Designing a minibinder against an HD domain-containing protein

The target is an HD domain-containing protein from Actinomycetota, possibly one domain of a longer chain. Its site spans several helices and adjoining loops, mixing nonpolar and charged side chains.

Target sequence: MEEIERQWVHSVLSLGEFDLWNKMMVQDRRHSVLVGRRFVKYRPTASHVEIAGALLHDVGKSASRLGTLARVFATLVGPRTKRLRQYHNHENIGAEMLRSIGSDEITISMVEGSCVSGLKDALDRADDI

Starting binder, 77 residues with three helices: NPNEGVMSPDEIRRFEAIAMAAIREAMEDYGPSFVLGLIEDMMARALAENRDSPASMKYLRTLREVFLRAFDKVVAE

All structures and outcomes here are computed predictions, and none comes from an assay. Each step makes one replacement in the parent sequence, the best binder so far, and only improvements carry forward.

1. Problem: Could R45Y cost the binder some of its grip on the target? Solution: Yes, the predicted grip loosens. Binder Arg45, on helix 2, forms a salt bridge with target Glu96, despite lying near the target's like-charged Arg99. Tyrosine rests against target Leu84 and Tyr87 instead, and the bridge from binder Glu11 to target Arg80 also disappears. The new packing apparently cannot repay the lost charge pairs.

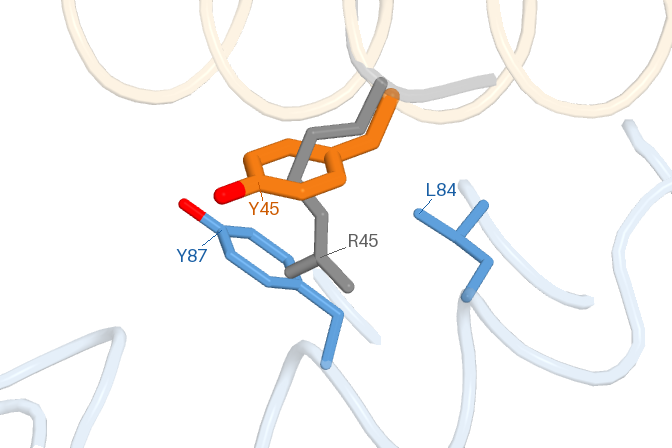
R45Y near target Leu84 and Tyr87 (blue), with the old side chain gray, the new one orange and the old binder laid onto the new pose. The close-ups each come from a single predicted structure, whose polar contacts are dashed; some don't hold up in repeat predictions, and the text doesn't count them.

2. Problem: With E25F, is binding tightened or loosened? Solution: Seemingly neither, as modelled. Binder Glu25, on helix 1, touches target Arg65 and Thr68 and hydrogen-bonds to the latter. Phenylalanine keeps both neighbors without the bond, so its broad ring may roughly compensate. The parent sequence keeps Glu25.

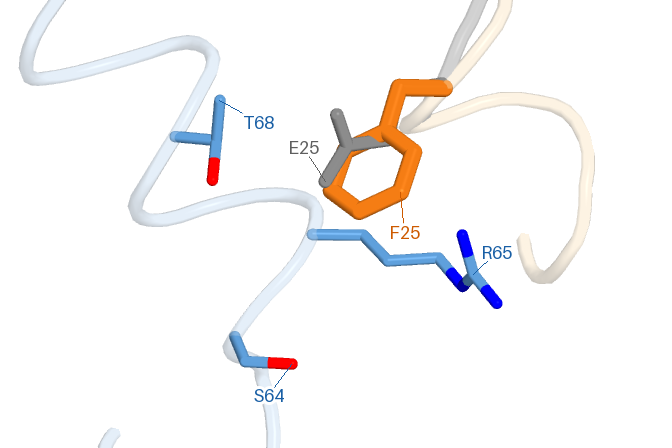
E25F beside target Ser64, Arg65 and Thr68.

3. Problem: If D41S were made, would binding suffer? Solution: No, predicted binding would improve greatly. Binder Asp41, on helix 2, touches target Arg99 but holds a negative charge close to target Glu96. Neutral serine hydrogen-bonds to that glutamate and meets target Ser100, while binder Tyr30 gains contact with target Met97. Turning repulsion into a hydrogen bond probably explains the gain. D41S enters the parent sequence.

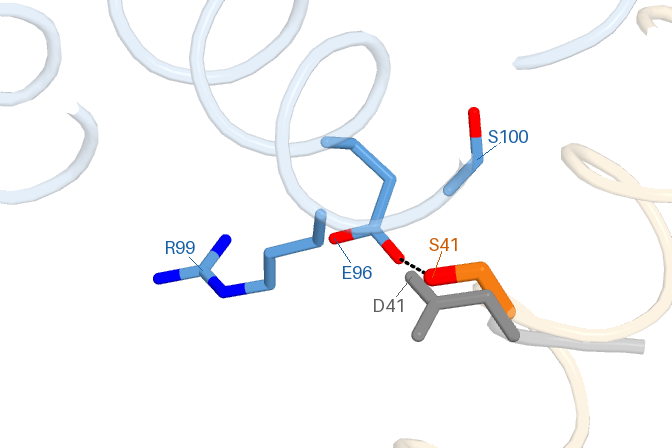
D41S with target Glu96, Arg99 and Ser100.

4. Problem: Could F34L weaken the binder's hold? Solution: Yes, the computed hold weakens. Binder Phe34, on helix 2, nestles among target Leu20, Leu66, Met97 and Ile101. Leucine reaches only the two leucines, suggesting that it is too small for this nonpolar patch. Binder Glu25 also loses its hydrogen bond to target Thr68.

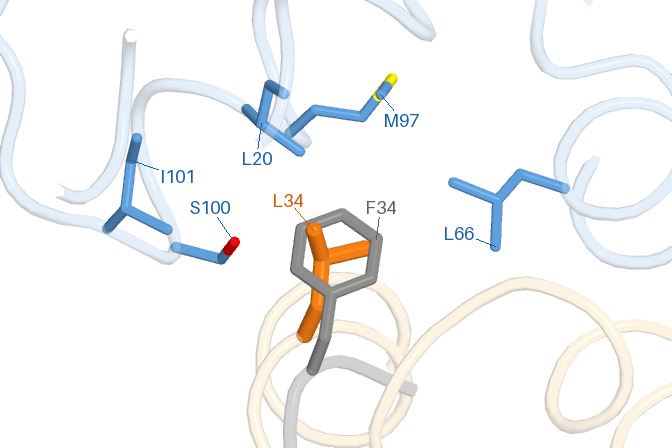
F34L among target Leu20, Leu66, Met97 and Ile101.

5. Problem: Does F15K tighten or loosen binding? Solution: It loosens it sharply, by prediction. Binder Phe15, on helix 1, lies against target Leu76. With lysine, the complex cannot be modelled reliably, so its new contacts are unknown. A charged side chain is plausibly a poor partner for this nonpolar surface.

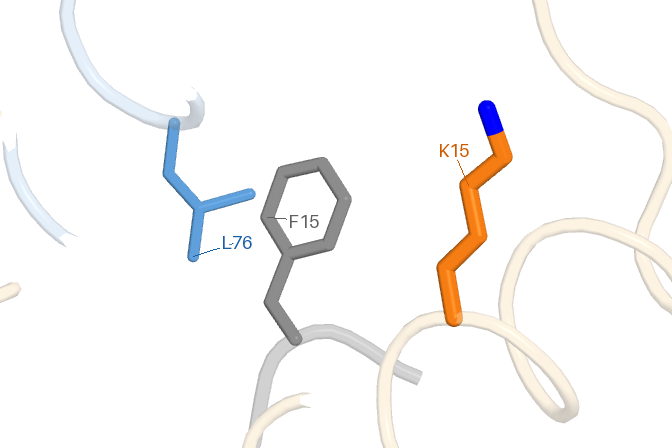
F15K near target Leu76, with the variant laid onto the earlier pose.

6. Problem: If E25D were made, would binding suffer? Solution: No, it is expected to improve. The shorter aspartate gives up the contact and hydrogen bond with target Thr68 and forms a salt bridge with target Arg65, while binder Glu28 loses its own bridge to that arginine. The new pairing may be better placed, though the contacts alone do not explain the gain. E25D joins D41S in the parent sequence.

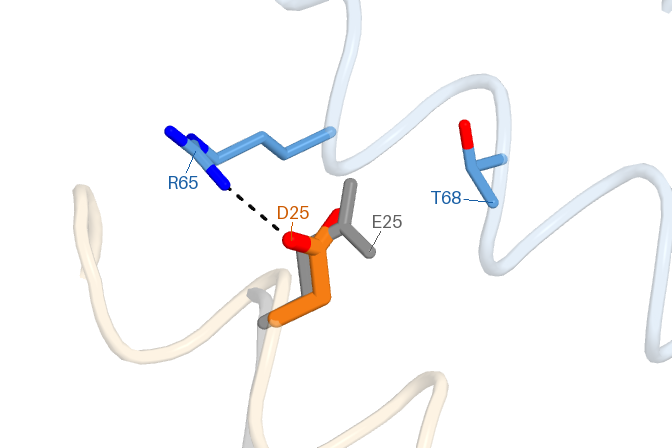
E25D beside target Arg65 and Thr68.

7. Problem: Could F15K cost the updated parent sequence some grip? Solution: Yes, the predicted grip loosens drastically. The replacement again removes the ring that covers target Leu76, and again no trustworthy arrangement of the complex emerges. Binder Asp25 evidently does not make up for it.

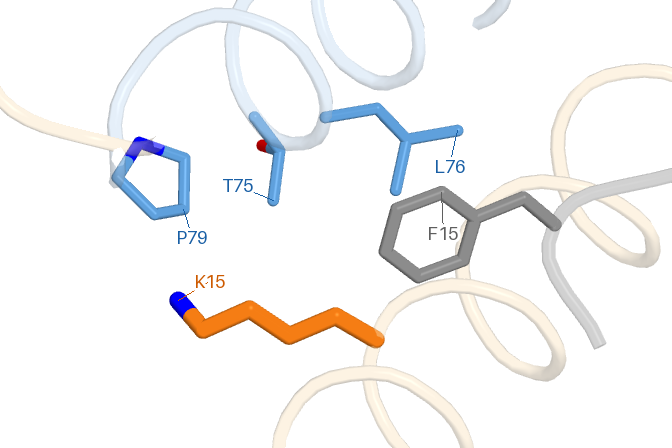
F15K near target Thr75, Leu76 and Pro79, with the variant laid onto the earlier pose.

8. Problem: With E28W, is binding tightened or loosened? Solution: Neither, by the look of the prediction. Binder Glu28, on helix 1, now touches target Arg65 without a salt bridge. Tryptophan does the same, while binder Asp29 stops packing against that arginine. The large ring finds no new partner, which may be why it adds nothing, and it is not kept.

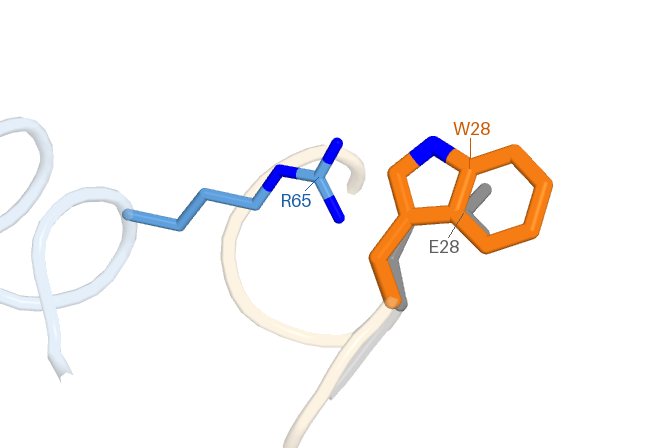
E28W beside target Arg65.

9. Problem: If A46V were made, would binding suffer? Solution: Yes, predicted binding would suffer badly. Binder Ala46, on helix 2, sits against target Phe73 and Leu84. The valine variant has no dependable pose to inspect, but a branched side chain may crowd a space that suits a methyl group. Valine also favors helices less than alanine does.

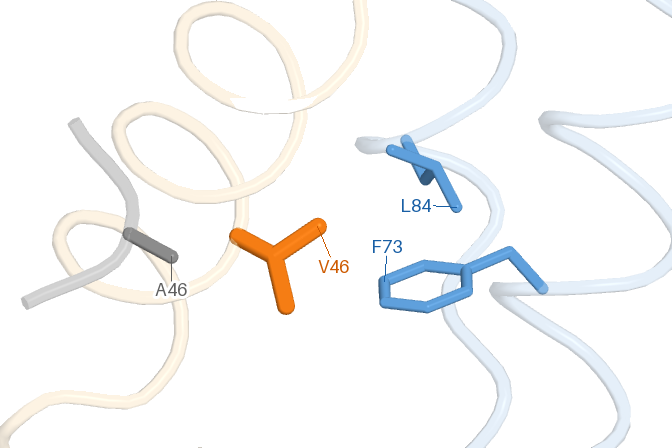
A46V with target Phe73 and Leu84.

10. Problem: Could F34L loosen the grip of the current parent sequence? Solution: Yes, the modelled grip loosens. Leucine again keeps target Leu20 and Leu66 but misses Met97 and Ile101. Farther along helix 2, binder Ser41, Met42 and Arg45 also lose some packing. The repeat supports a need for the ring's reach.

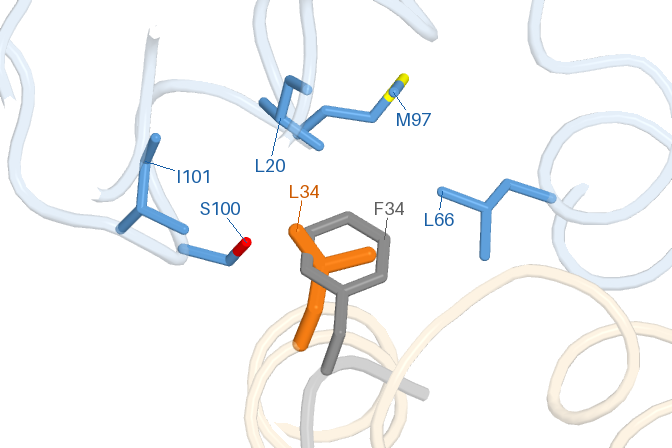
F34L with target Leu20, Leu66, Met97 and Ile101.

11. Problem: With N50H, is binding tightened or loosened? Solution: Loosened, as computed. Binder Asn50, on helix 2, touches target Thr81 and Lys82 and hydrogen-bonds to the backbone of the latter. Histidine touches target Thr81, Arg83 and Tyr87 but lacks that bond, which probably helps secure this target loop.

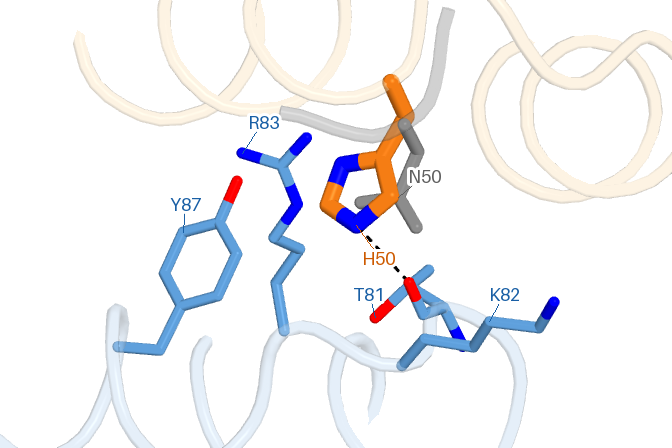
N50H near target Thr81, Lys82, Arg83 and Tyr87.

12. Problem: Would binding suffer under F34E? Solution: Yes, severely, according to the prediction. The ring's contacts with target Leu20, Leu66, Met97 and Ile101 all vanish, and glutamate lands near the target's negative Asp19. Lost packing plus repulsion would explain a larger setback than with leucine.

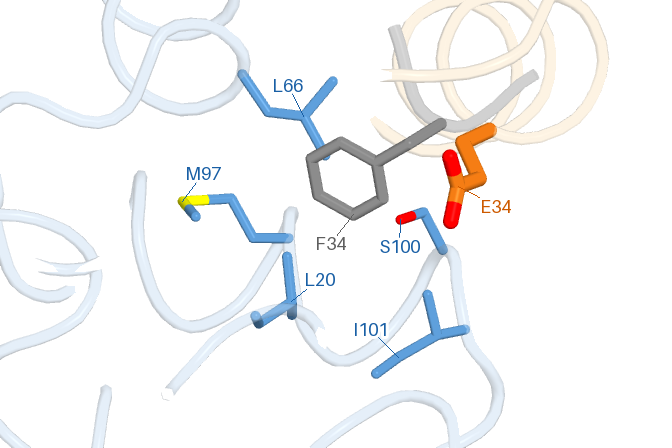
F34E with target Leu20, Leu66, Met97 and Ile101.

13. Problem: Could G37F cost the binder some grip? Solution: Yes, the predicted grip is far weaker. Binder Gly37, on helix 2, only grazes target Ser100, and phenylalanine does no more. Meanwhile binder Tyr30 and Phe34 both lose target Met97, so the added bulk may disturb neighboring packing while supplying little of its own.

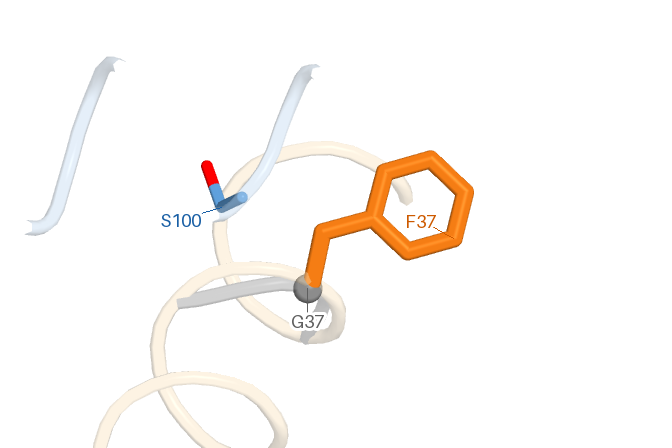
G37F beside target Ser100.

14. Problem: Does R45S tighten or loosen binding? Solution: It loosens it greatly, as modelled. Binder Arg45 bridges to target Glu96 and leans on target Arg99, whereas serine scarcely reaches target Leu84 and Glu96. As with tyrosine, losing the salt bridge seems to outweigh any relief from the target's nearby positive charges, and serine offers almost no packing in return.

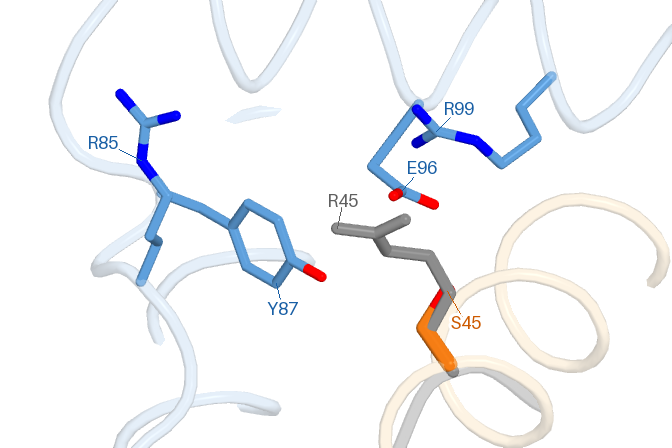
R45S among target Arg85, Tyr87, Glu96 and Arg99.

15. Problem: If L60F were made, would binding suffer? Solution: Yes, computed binding would fall steeply. Binder Leu60, on helix 3, fits against target Val77 and Thr81. Phenylalanine keeps the valine but trades the threonine for target Arg80, which loses its salt bridge with binder Glu11 and its hydrogen bond to the backbone of binder Val6. The ring probably disrupts this polar network, and new contacts along helix 1 do not compensate.

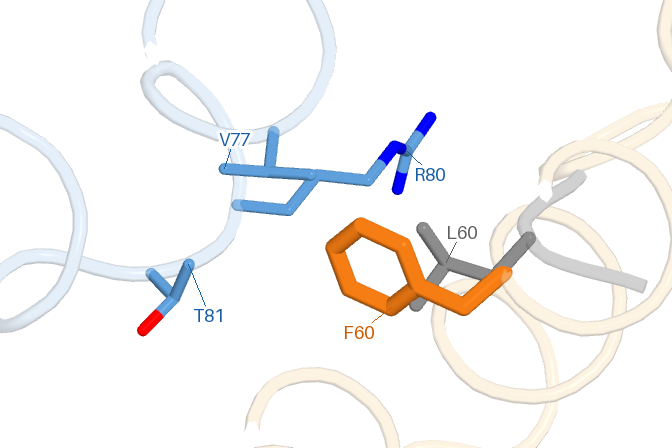
L60F near target Val77, Arg80 and Thr81.

16. Problem: Could L38F cost the binder some grip? Solution: No, the predicted grip tightens. Binder Leu38, on helix 2, touches target Leu66 and Glu96. Phenylalanine keeps both and adds target Leu69, Ala70 and Met97, apparently filling nonpolar space that leucine leaves open. L38F enters the parent sequence.

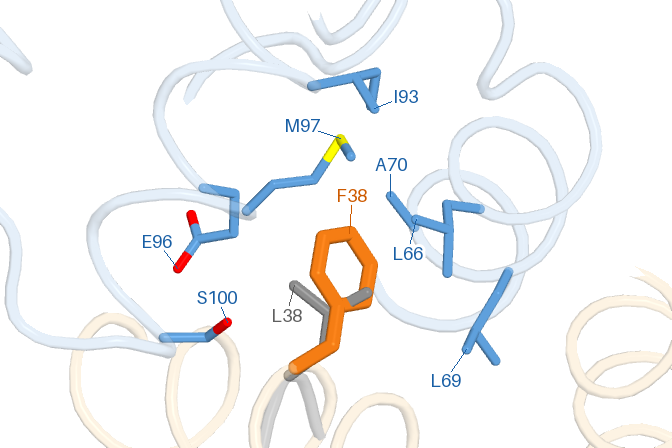
L38F among target Leu66, Leu69, Ala70, Glu96 and Met97.

The best design overall is E25D+L38F+D41S, predicted to bind far better than the starting binder, with a confidently modelled interface.

Final sequence: NPNEGVMSPDEIRRFEAIAMAAIRDAMEDYGPSFVLGFIESMMARALAENRDSPASMKYLRTLREVFLRAFDKVVAE

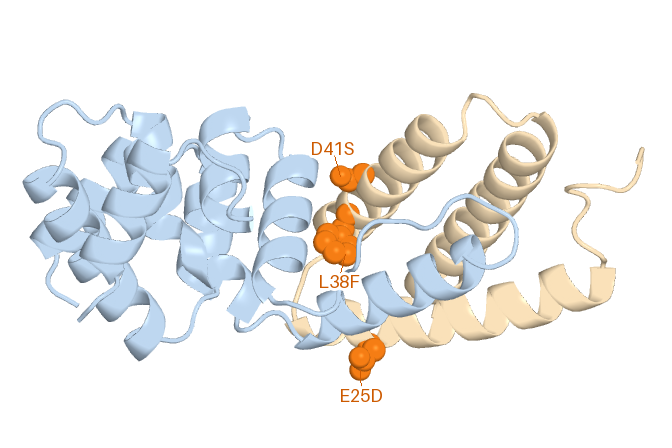
The whole final complex, with the target pale blue, the binder pale orange and the side chains of E25D+L38F+D41S as orange spheres.

The predictions favor a binder with a closely fitted nonpolar face. Binder Phe34 and Phe38 cover the patch around target Leu66 and Met97, and binder Phe15 covers target Leu76. Modest size is preferred at binder Gly37, Ala46 and Leu60, where each larger residue tried does much worse.

Around that face, the predictions favor matched polar partners: binder Ser41 and Arg45 for target Glu96, binder Asp25 for target Arg65, and binder Asn50 for the backbone of target Lys82. Aromatic rings at binder positions 25 and 28 bring no clear benefit. The choices to avoid in the binder are lysine at 15, a smaller or acidic side chain at 34, a negative charge at 41, and replacements that give up the salt bridge at 45 or the hydrogen bond at 50.